Nanobody design against a DUF4258 domain-containing protein from Fusobacterium

Target sequence: MANIFTTRRIREELDLRNLACVVGTILRNENKEDIDDLQIFNLQETTMINKQEVPERIEQIPLGYKNNQKCSVWAVKSIDPTYGEVWTIMYPSEY

Starting nanobody (the binder), numbered sequentially rather than by an antibody scheme: EVQLVESGGGLVQAGGSLRLSCVASGINIRGNLLAWYRQPPGNERDWVATIIGDNTYYADSVKGRFTVSRDNAKNTLYLQMNSLEPEDTATYYCWDRDNNIWGQGTLVTVSS

This is the structural model for those sequences.
């Protein structure tokens, strides 16, 4: 399982259910080929759209609850000196 | 046939403990986002806890009292509920997001 980090803003502001949904999708995607280093998550009222640009993919994922926090969240893969490959969850403005 | 079956609910006095189980059949829960929700009488369904991999997330109202876990070998999701309060009275449901399946629920009643 890849290590998952969050920015301070994500920890302080994002609804934990939304965060769990993002984390769950990152981890499930580890079984897929051709996963882009940038994963985009658009959180809507009842669904989350997960997409990537290279190669283009888009997937609609149920939230299981009514979300009051519509926003976009990114996950960016990088190499950490201690933990190796990590995904950092952030708002797009933090990239 | 794919289903989730909750069990372990019942009547318990305030301060007590219960452990709920959610047994999956027809699917493998390993790697899936699994959650517990509850529906108090006359109210909407509320989120309780989520587990994915080694990560767990809890609603503020249960943090420190409830523990979500799973046993992949038994294909089972658990909710350990300690220090129960009358406000915890609800029907508890398990959910597998990746298969979009809900269980039928198990009733927990906490008496004062």

All structures and effects on binding described here were predicted by a computer model, not measured in the laboratory.

1. The first variant changed binder tyrosine 57 to proline, and predicted binding was much weaker than for the starting design. Tyr57, in the CDR2 loop, had rested against Leu19 and Ala20 on a target helix. With proline, the model could not place the binder reliably. Proline lacks the broad ring and restricts the backbone, and either could have mattered.

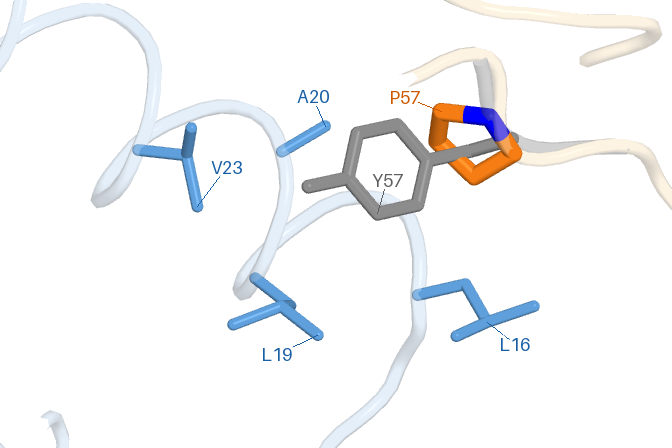
Tyrosine 57 to proline, overlaid on the earlier pose near Leu16, Leu19 and Ala20, with the old side chain gray, the new one orange and target residues blue. Dashes in these pictures mark polar contacts in a single prediction; the description keeps to bonds found in a majority of the models.

2. Changing leucine 33 to aspartate, in CDR1, sharply decreased predicted affinity. Leu33 had only grazed the target's Ala20, Cys21 and Gly24, yet no dependable complex emerged without it. This largely nonpolar patch probably offered a charged group little compensation for shedding its water.

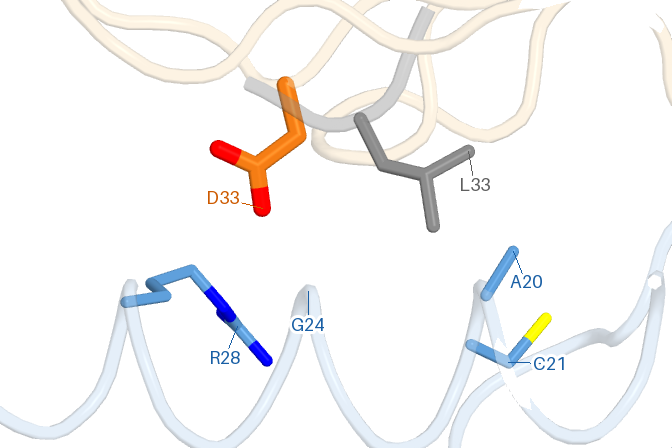
Leucine 33 to aspartate, with target Ala20, Cys21, Gly24 and Arg28.

3. With isoleucine 52 changed to lysine, the binder was far less likely to bind, by the model. Ile52 in CDR2 had lain against the target's helical Gly24 and Leu27, while the variant's position was uncertain. Lysine may have been a poor match for that nonpolar surface, especially with the target's positive Arg28 nearby.

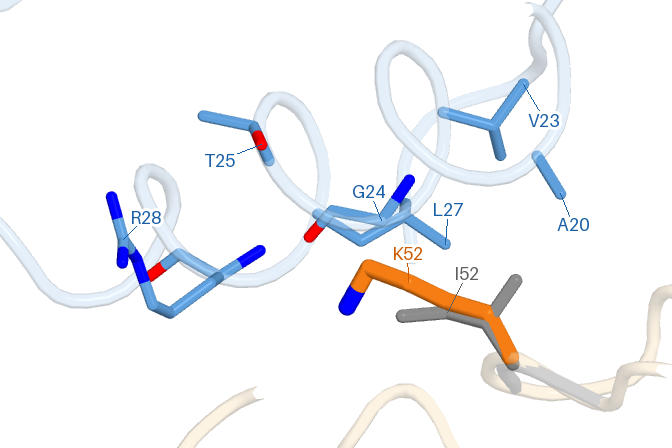
Isoleucine 52 to lysine, overlaid on the earlier pose near target Gly24, Leu27 and Arg28.

4. Leucine 33 to isoleucine made predicted binding much weaker. The light touch on target Ala20, Cys21 and Gly24 gave way to an unreliable docking. Isoleucine matches leucine in size and hydrophobicity but branches closer to the backbone, which suggested that shape mattered here as well as polarity.

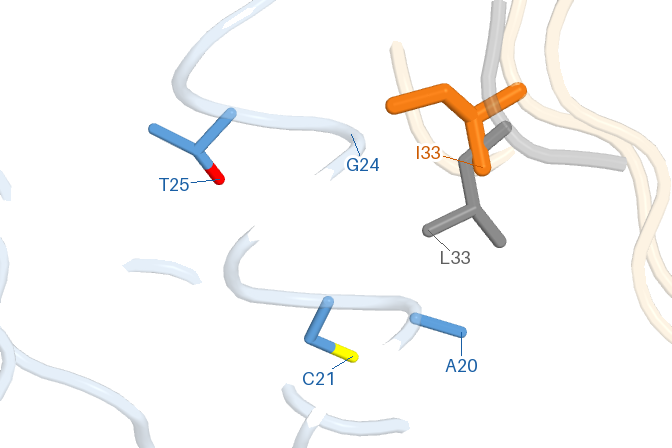
Leucine 33 to isoleucine, beside target Ala20, Cys21 and Gly24.

5. In CDR3, asparagine 100 to threonine brought a large decrease in predicted affinity. Asn100 had leaned on Pro62 in a target strand, and the variant found no settled placement. That modest contact did not explain so large an effect, though threonine might have altered the loop's conformation.

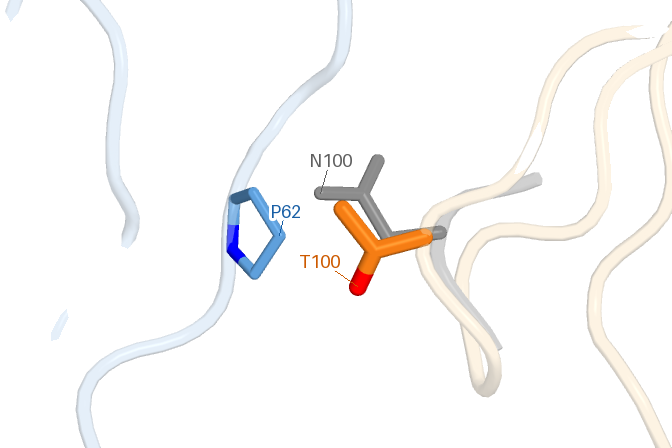
Asparagine 100 to threonine, with target Pro62.

6. Arginine 97 to histidine, also in CDR3, left the binder much less likely to bind, by the model. Arg97 had hydrogen-bonded to the target's Thr25 and the backbone of Cys21, and lain against Cys21 and Ile61, although its positive charge sat near target Arg28. Histidine gave no trustworthy complex. It should have eased the repulsion, but its short, rigid side chain perhaps could not reach replacement partners.

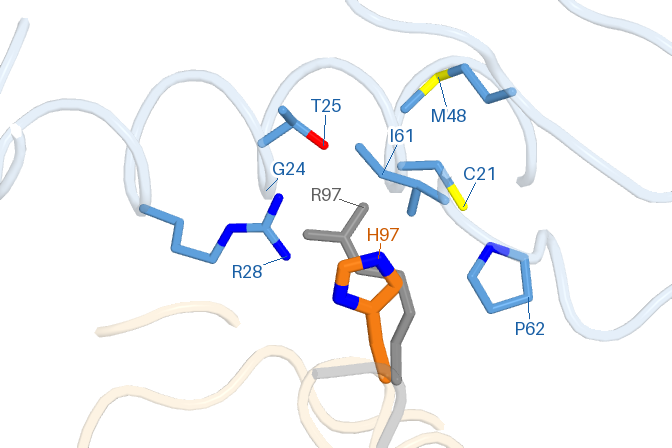
Arginine 97 to histidine, among target Cys21, Thr25, Arg28, Ile61 and Pro62.

7. Predicted binding was weaker when glycine 53 in CDR2 was changed to isoleucine. Glycine had just brushed the target's Met1, whereas isoleucine pressed against Met1 and Leu27. The added contact did not account for the decline. One possibility was that the loop needed backbone angles that glycine adopts easily and a branched residue resists.

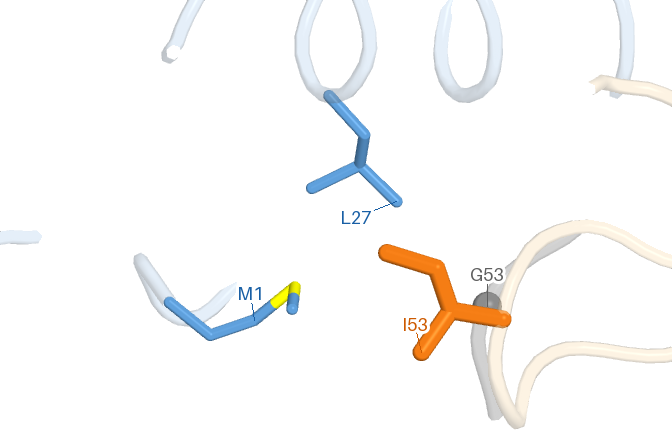
Glycine 53 to isoleucine, with target Met1 and Leu27.

8. Leucine 33 to histidine greatly decreased predicted affinity. His33 sat more firmly on target Ala20 and Cys21 than leucine had, and binder Ile52 picked up Ala20. However, binder Tyr57 lost target Leu19, Arg97 lost its hydrogen bond to the Cys21 backbone, and Asp98 lost its salt bridge to Arg28. The ring seemed to gain local contact by shifting the rest of the interface.

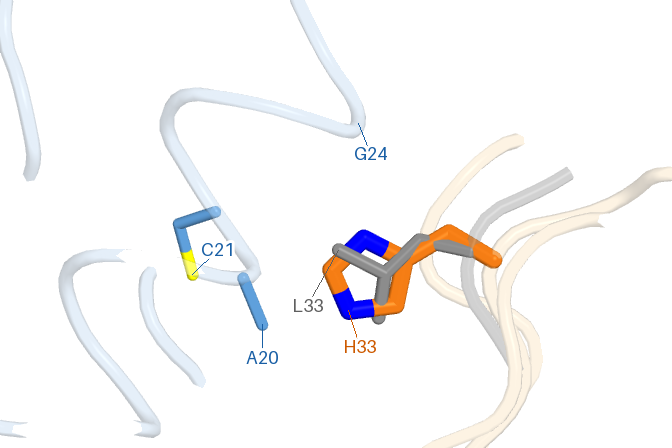
Leucine 33 to histidine, against target Ala20, Cys21 and Gly24.

9. After aspartate 98 was changed to glutamine, predicted binding was far weaker. Asp98 in CDR3 had formed a salt bridge with target Arg28, and the model could not dock the variant convincingly. Glutamine can make hydrogen bonds but has no charge, so the pairing of opposite charges was probably important.

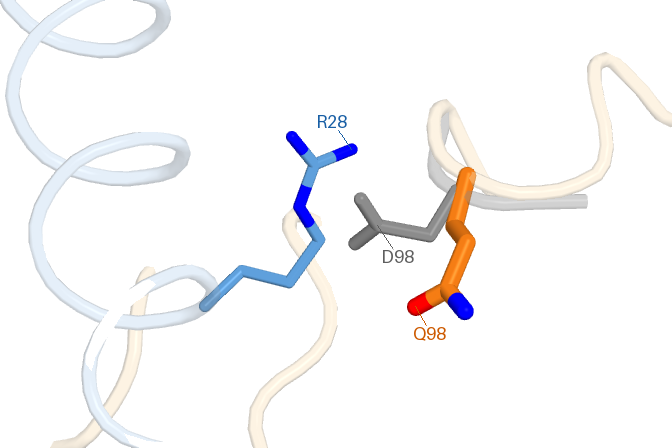
Aspartate 98 to glutamine, overlaid on the earlier pose beside target Arg28.

10. Tyrosine 57 to phenylalanine left predicted affinity essentially unchanged. Phenylalanine covered target Leu19 and Ala20 just as tyrosine had, which suggested that the ring did the work and the hydroxyl was dispensable. The change was not kept, and the starting sequence remained the best design so far.

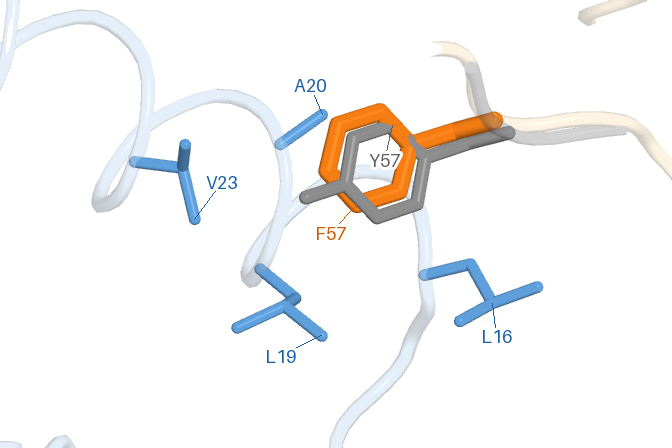
Tyrosine 57 to phenylalanine, with target Leu16, Leu19, Ala20 and Val23.

11. Changing tryptophan 95 to phenylalanine in CDR3 made the binder far less likely to bind, by the model. Trp95 had spanned Leu63 and Gly64 in a target loop. Phe95 reached only Gly64, and binder Arg97 no longer rested on target Cys21. The smaller ring apparently filled too little space and may have given its neighbor less support.

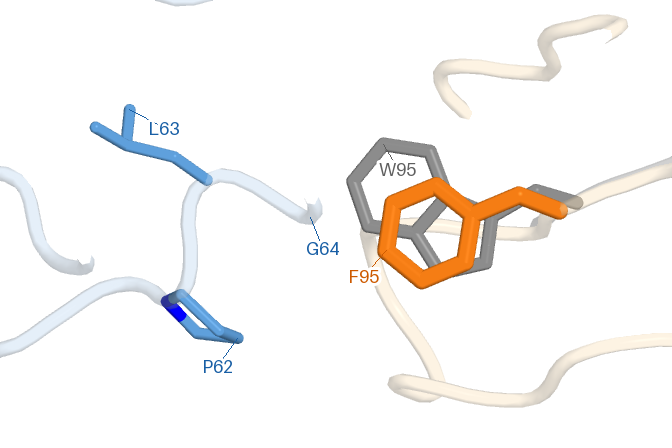
Tryptophan 95 to phenylalanine, with target Pro62, Leu63 and Gly64.

12. Arginine 97 to glutamine increased predicted affinity. Gln97 gave up arginine's contacts with target Cys21 and Thr25, kept Ile61, and hydrogen-bonded to Arg28 and the backbone of Pro62. Binder Leu33 also settled onto target Ala20 and Cys21, and framework Trp102 onto Gly64. A like-charge neighbor of Arg28 had thus become a bonding partner. Since histidine had fared badly, glutamine's flexible reach and amide group probably mattered beyond the removal of charge. This variant became the best design so far and the parent of those that followed.

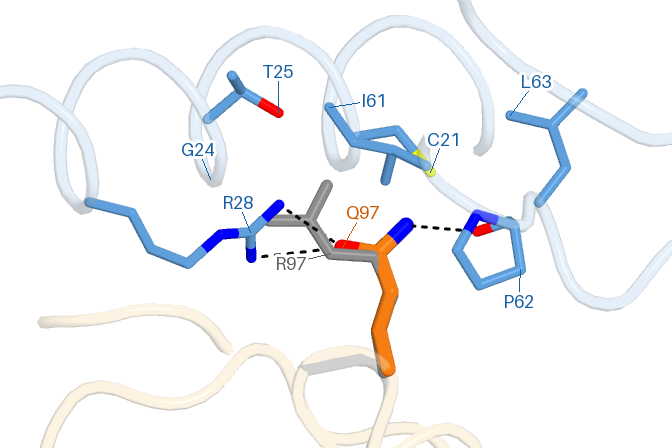
Arginine 97 to glutamine, among target Cys21, Thr25, Arg28, Ile61 and Pro62.

13. On this new background, tyrosine 57 to glutamate made predicted binding much weaker. The ring's contact with target Leu19 and Ala20 was replaced by no clear binding arrangement. A carboxylate was presumably a poor cover for these hydrocarbon side chains, which offer it neither charge nor hydrogen bonds.

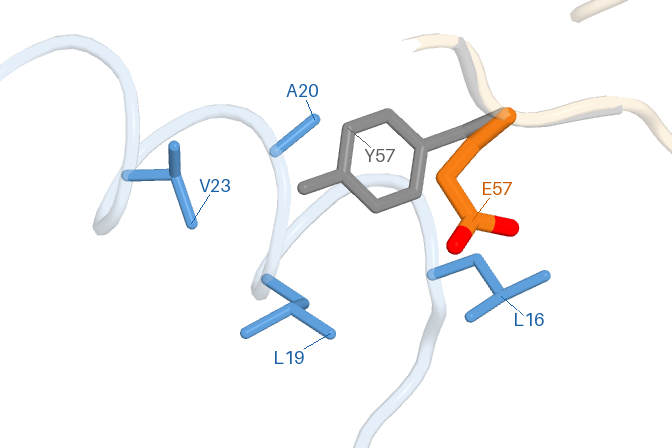
Tyrosine 57 to glutamate, overlaid on the earlier pose near target Leu16, Leu19 and Ala20.

14. Asparagine 28 to aspartate, in the binder's CDR1, made no appreciable difference to predicted binding. Neither residue had a lasting contact with the target, so the new charge probably just faced solvent. The best design so far kept its asparagine.

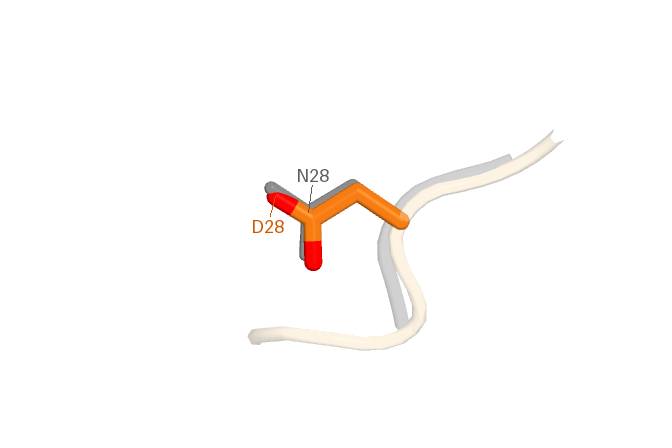
Asparagine 28 to aspartate, with no target residue close enough to be drawn.

15. Predicted affinity decreased steeply when tyrosine 57 was changed to aspartate. Where tyrosine had covered target Leu19 and Ala20, aspartate left the docking unresolved. Together with proline and glutamate, this pointed to a need for a broad nonpolar face at position 57.

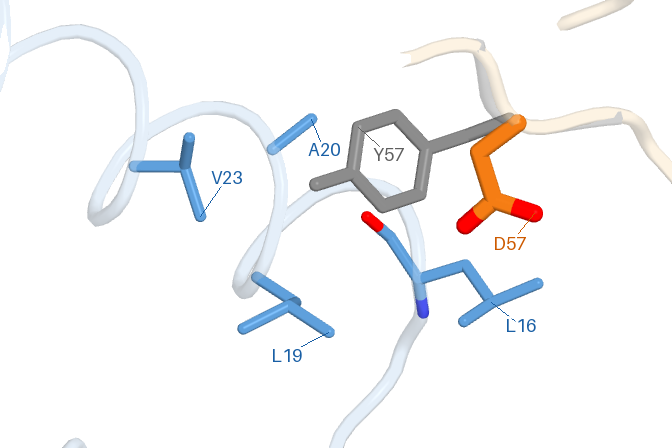
Tyrosine 57 to aspartate, overlaid on the earlier pose near target Leu16, Leu19 and Ala20.

16. The variant changing leucine 33 to valine was much less likely to bind, by the model, than the best design so far. Leu33 now sat against target Ala20 and Cys21, but valine yielded no reliable complex. It is shorter and, like isoleucine, branches next to the backbone, so it may have fitted the space poorly.

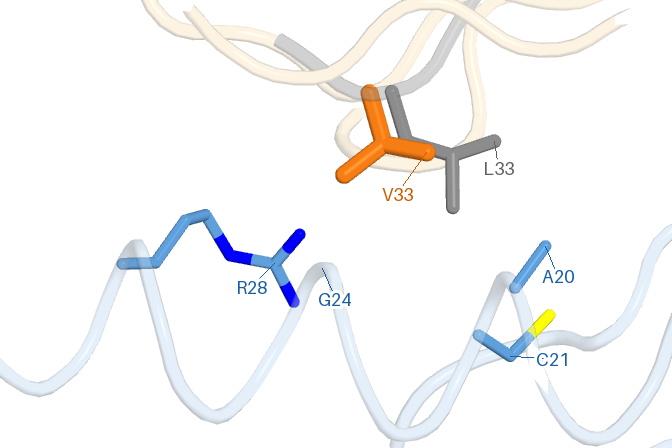
Leucine 33 to valine, with target Ala20, Cys21 and Gly24.

17. Threonine 50 to isoleucine, in CDR2, produced far weaker predicted binding. Thr50 had been in contact with target Ala20, and the variant could not be positioned with confidence. Although a nonpolar residue might seem suited to alanine, the extra bulk may have crowded the helix, or the lost hydroxyl may have supported the binder's own structure.

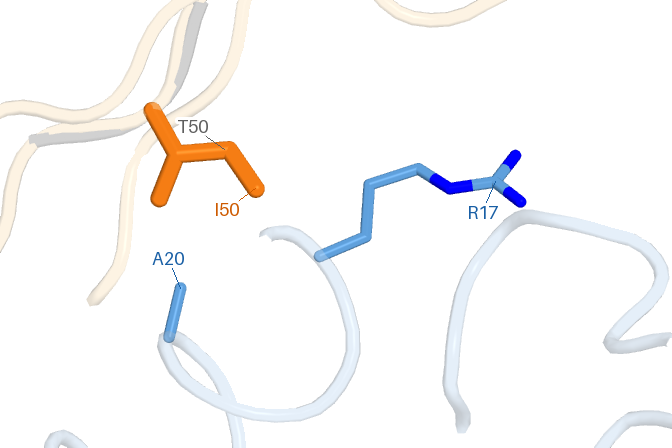
Threonine 50 to isoleucine, overlaid on the earlier pose near target Arg17 and Ala20.

18. Changing leucine 33 to methionine also caused a large decrease in predicted affinity. Leucine's fit against target Ala20 and Cys21 again gave way to an uncertain complex. Even a flexible hydrophobic chain could not substitute. With aspartate, isoleucine, histidine and valine all faring poorly too, the site appeared to require leucine's particular shape.

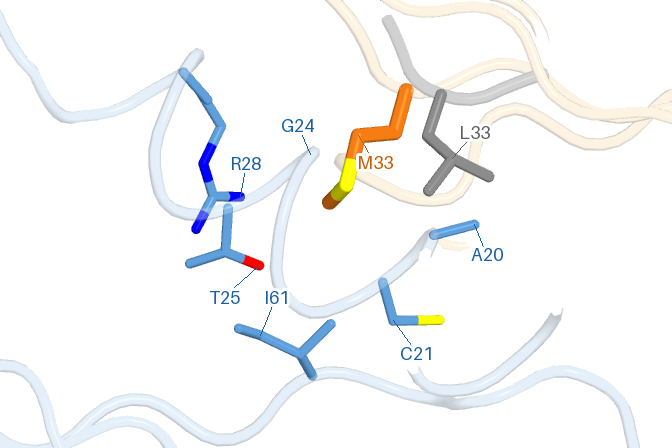
Leucine 33 to methionine, near target Ala20, Cys21, Gly24 and Ile61.

19. Tyrosine 57 to phenylalanine, now made alongside Gln97, gave stronger predicted binding. Phe57 kept target Leu19 and Ala20 and also reached Leu16, although binder Leu33 lost its contact with Ala20. The same change had been neutral with Arg97 present. Gln97 may have adjusted the docking enough for the more hydrophobic ring to meet Leu16, so the value of the change seemed to depend on its background. It was kept.

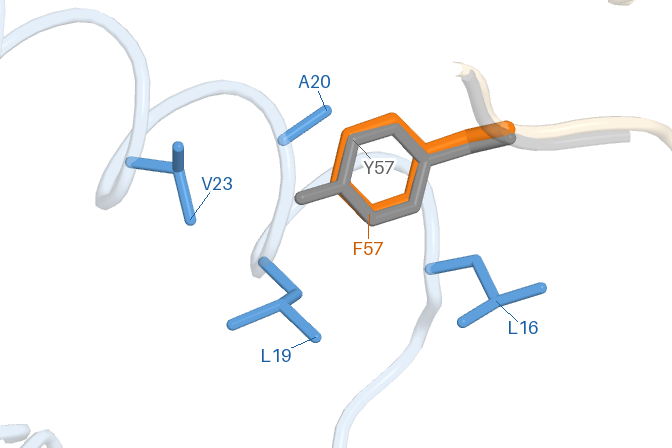
Tyrosine 57 to phenylalanine, with target Leu16, Leu19, Ala20 and Val23.

The best design overall combined arginine 97 to glutamine with tyrosine 57 to phenylalanine. Its interface was modelled with confidence, and its predicted binding was much stronger than that of the starting design.

Final sequence: EVQLVESGGGLVQAGGSLRLSCVASGINIRGNLLAWYRQPPGNERDWVATIIGDNTFYADSVKGRFTVSRDNAKNTLYLQMNSLEPEDTATYYCWDQDNNIWGQGTLVTVSS

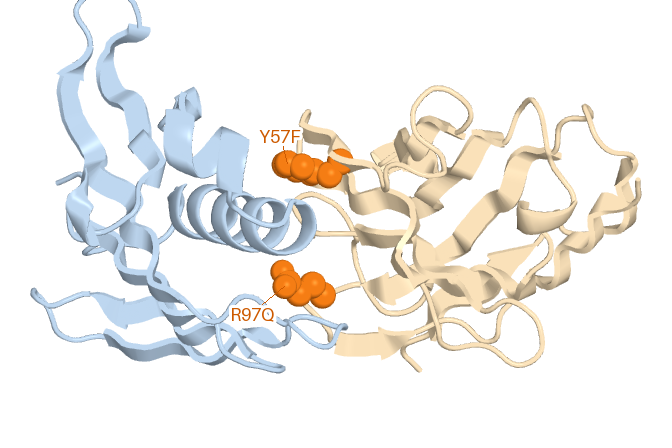
The whole final complex, with the target pale blue, the binder pale orange and the side chains that differ from the start as orange spheres.

Along the target's helical surface, the predictions favored closely fitted, mostly nonpolar side chains. These were an aromatic ring at binder position 57, preferably phenylalanine, over Leu16, Leu19 and Ala20, together with Leu33 against Cys21, Thr50 against Ala20 and Ile52 against Gly24. At target Arg28, they favored the negative charge of Asp98 and the neutral amide of Gln97, which also reached across to Ile61 and the Pro62 backbone.

On the target's strand and loop from Pro62 to Gly64, the model preferred the large ring of Trp95, with Asn100 beside Pro62. Framework residues completed the interface, with Trp47 on target Leu16 and Arg17, Tyr37 on Tyr65, and Trp102 on Gly64, though these were never varied.

The predictions argued against charged residues at binder positions 33, 52 and 57, proline at 57, arginine or histidine at 97, and loss of the charge at 98. They also disfavored isoleucine at 50 or 53, threonine at 100, a smaller ring at 95, and even conservative replacements for Leu33. Added contact or hydrophobicity helped in the model only when the rest of the fit was largely preserved.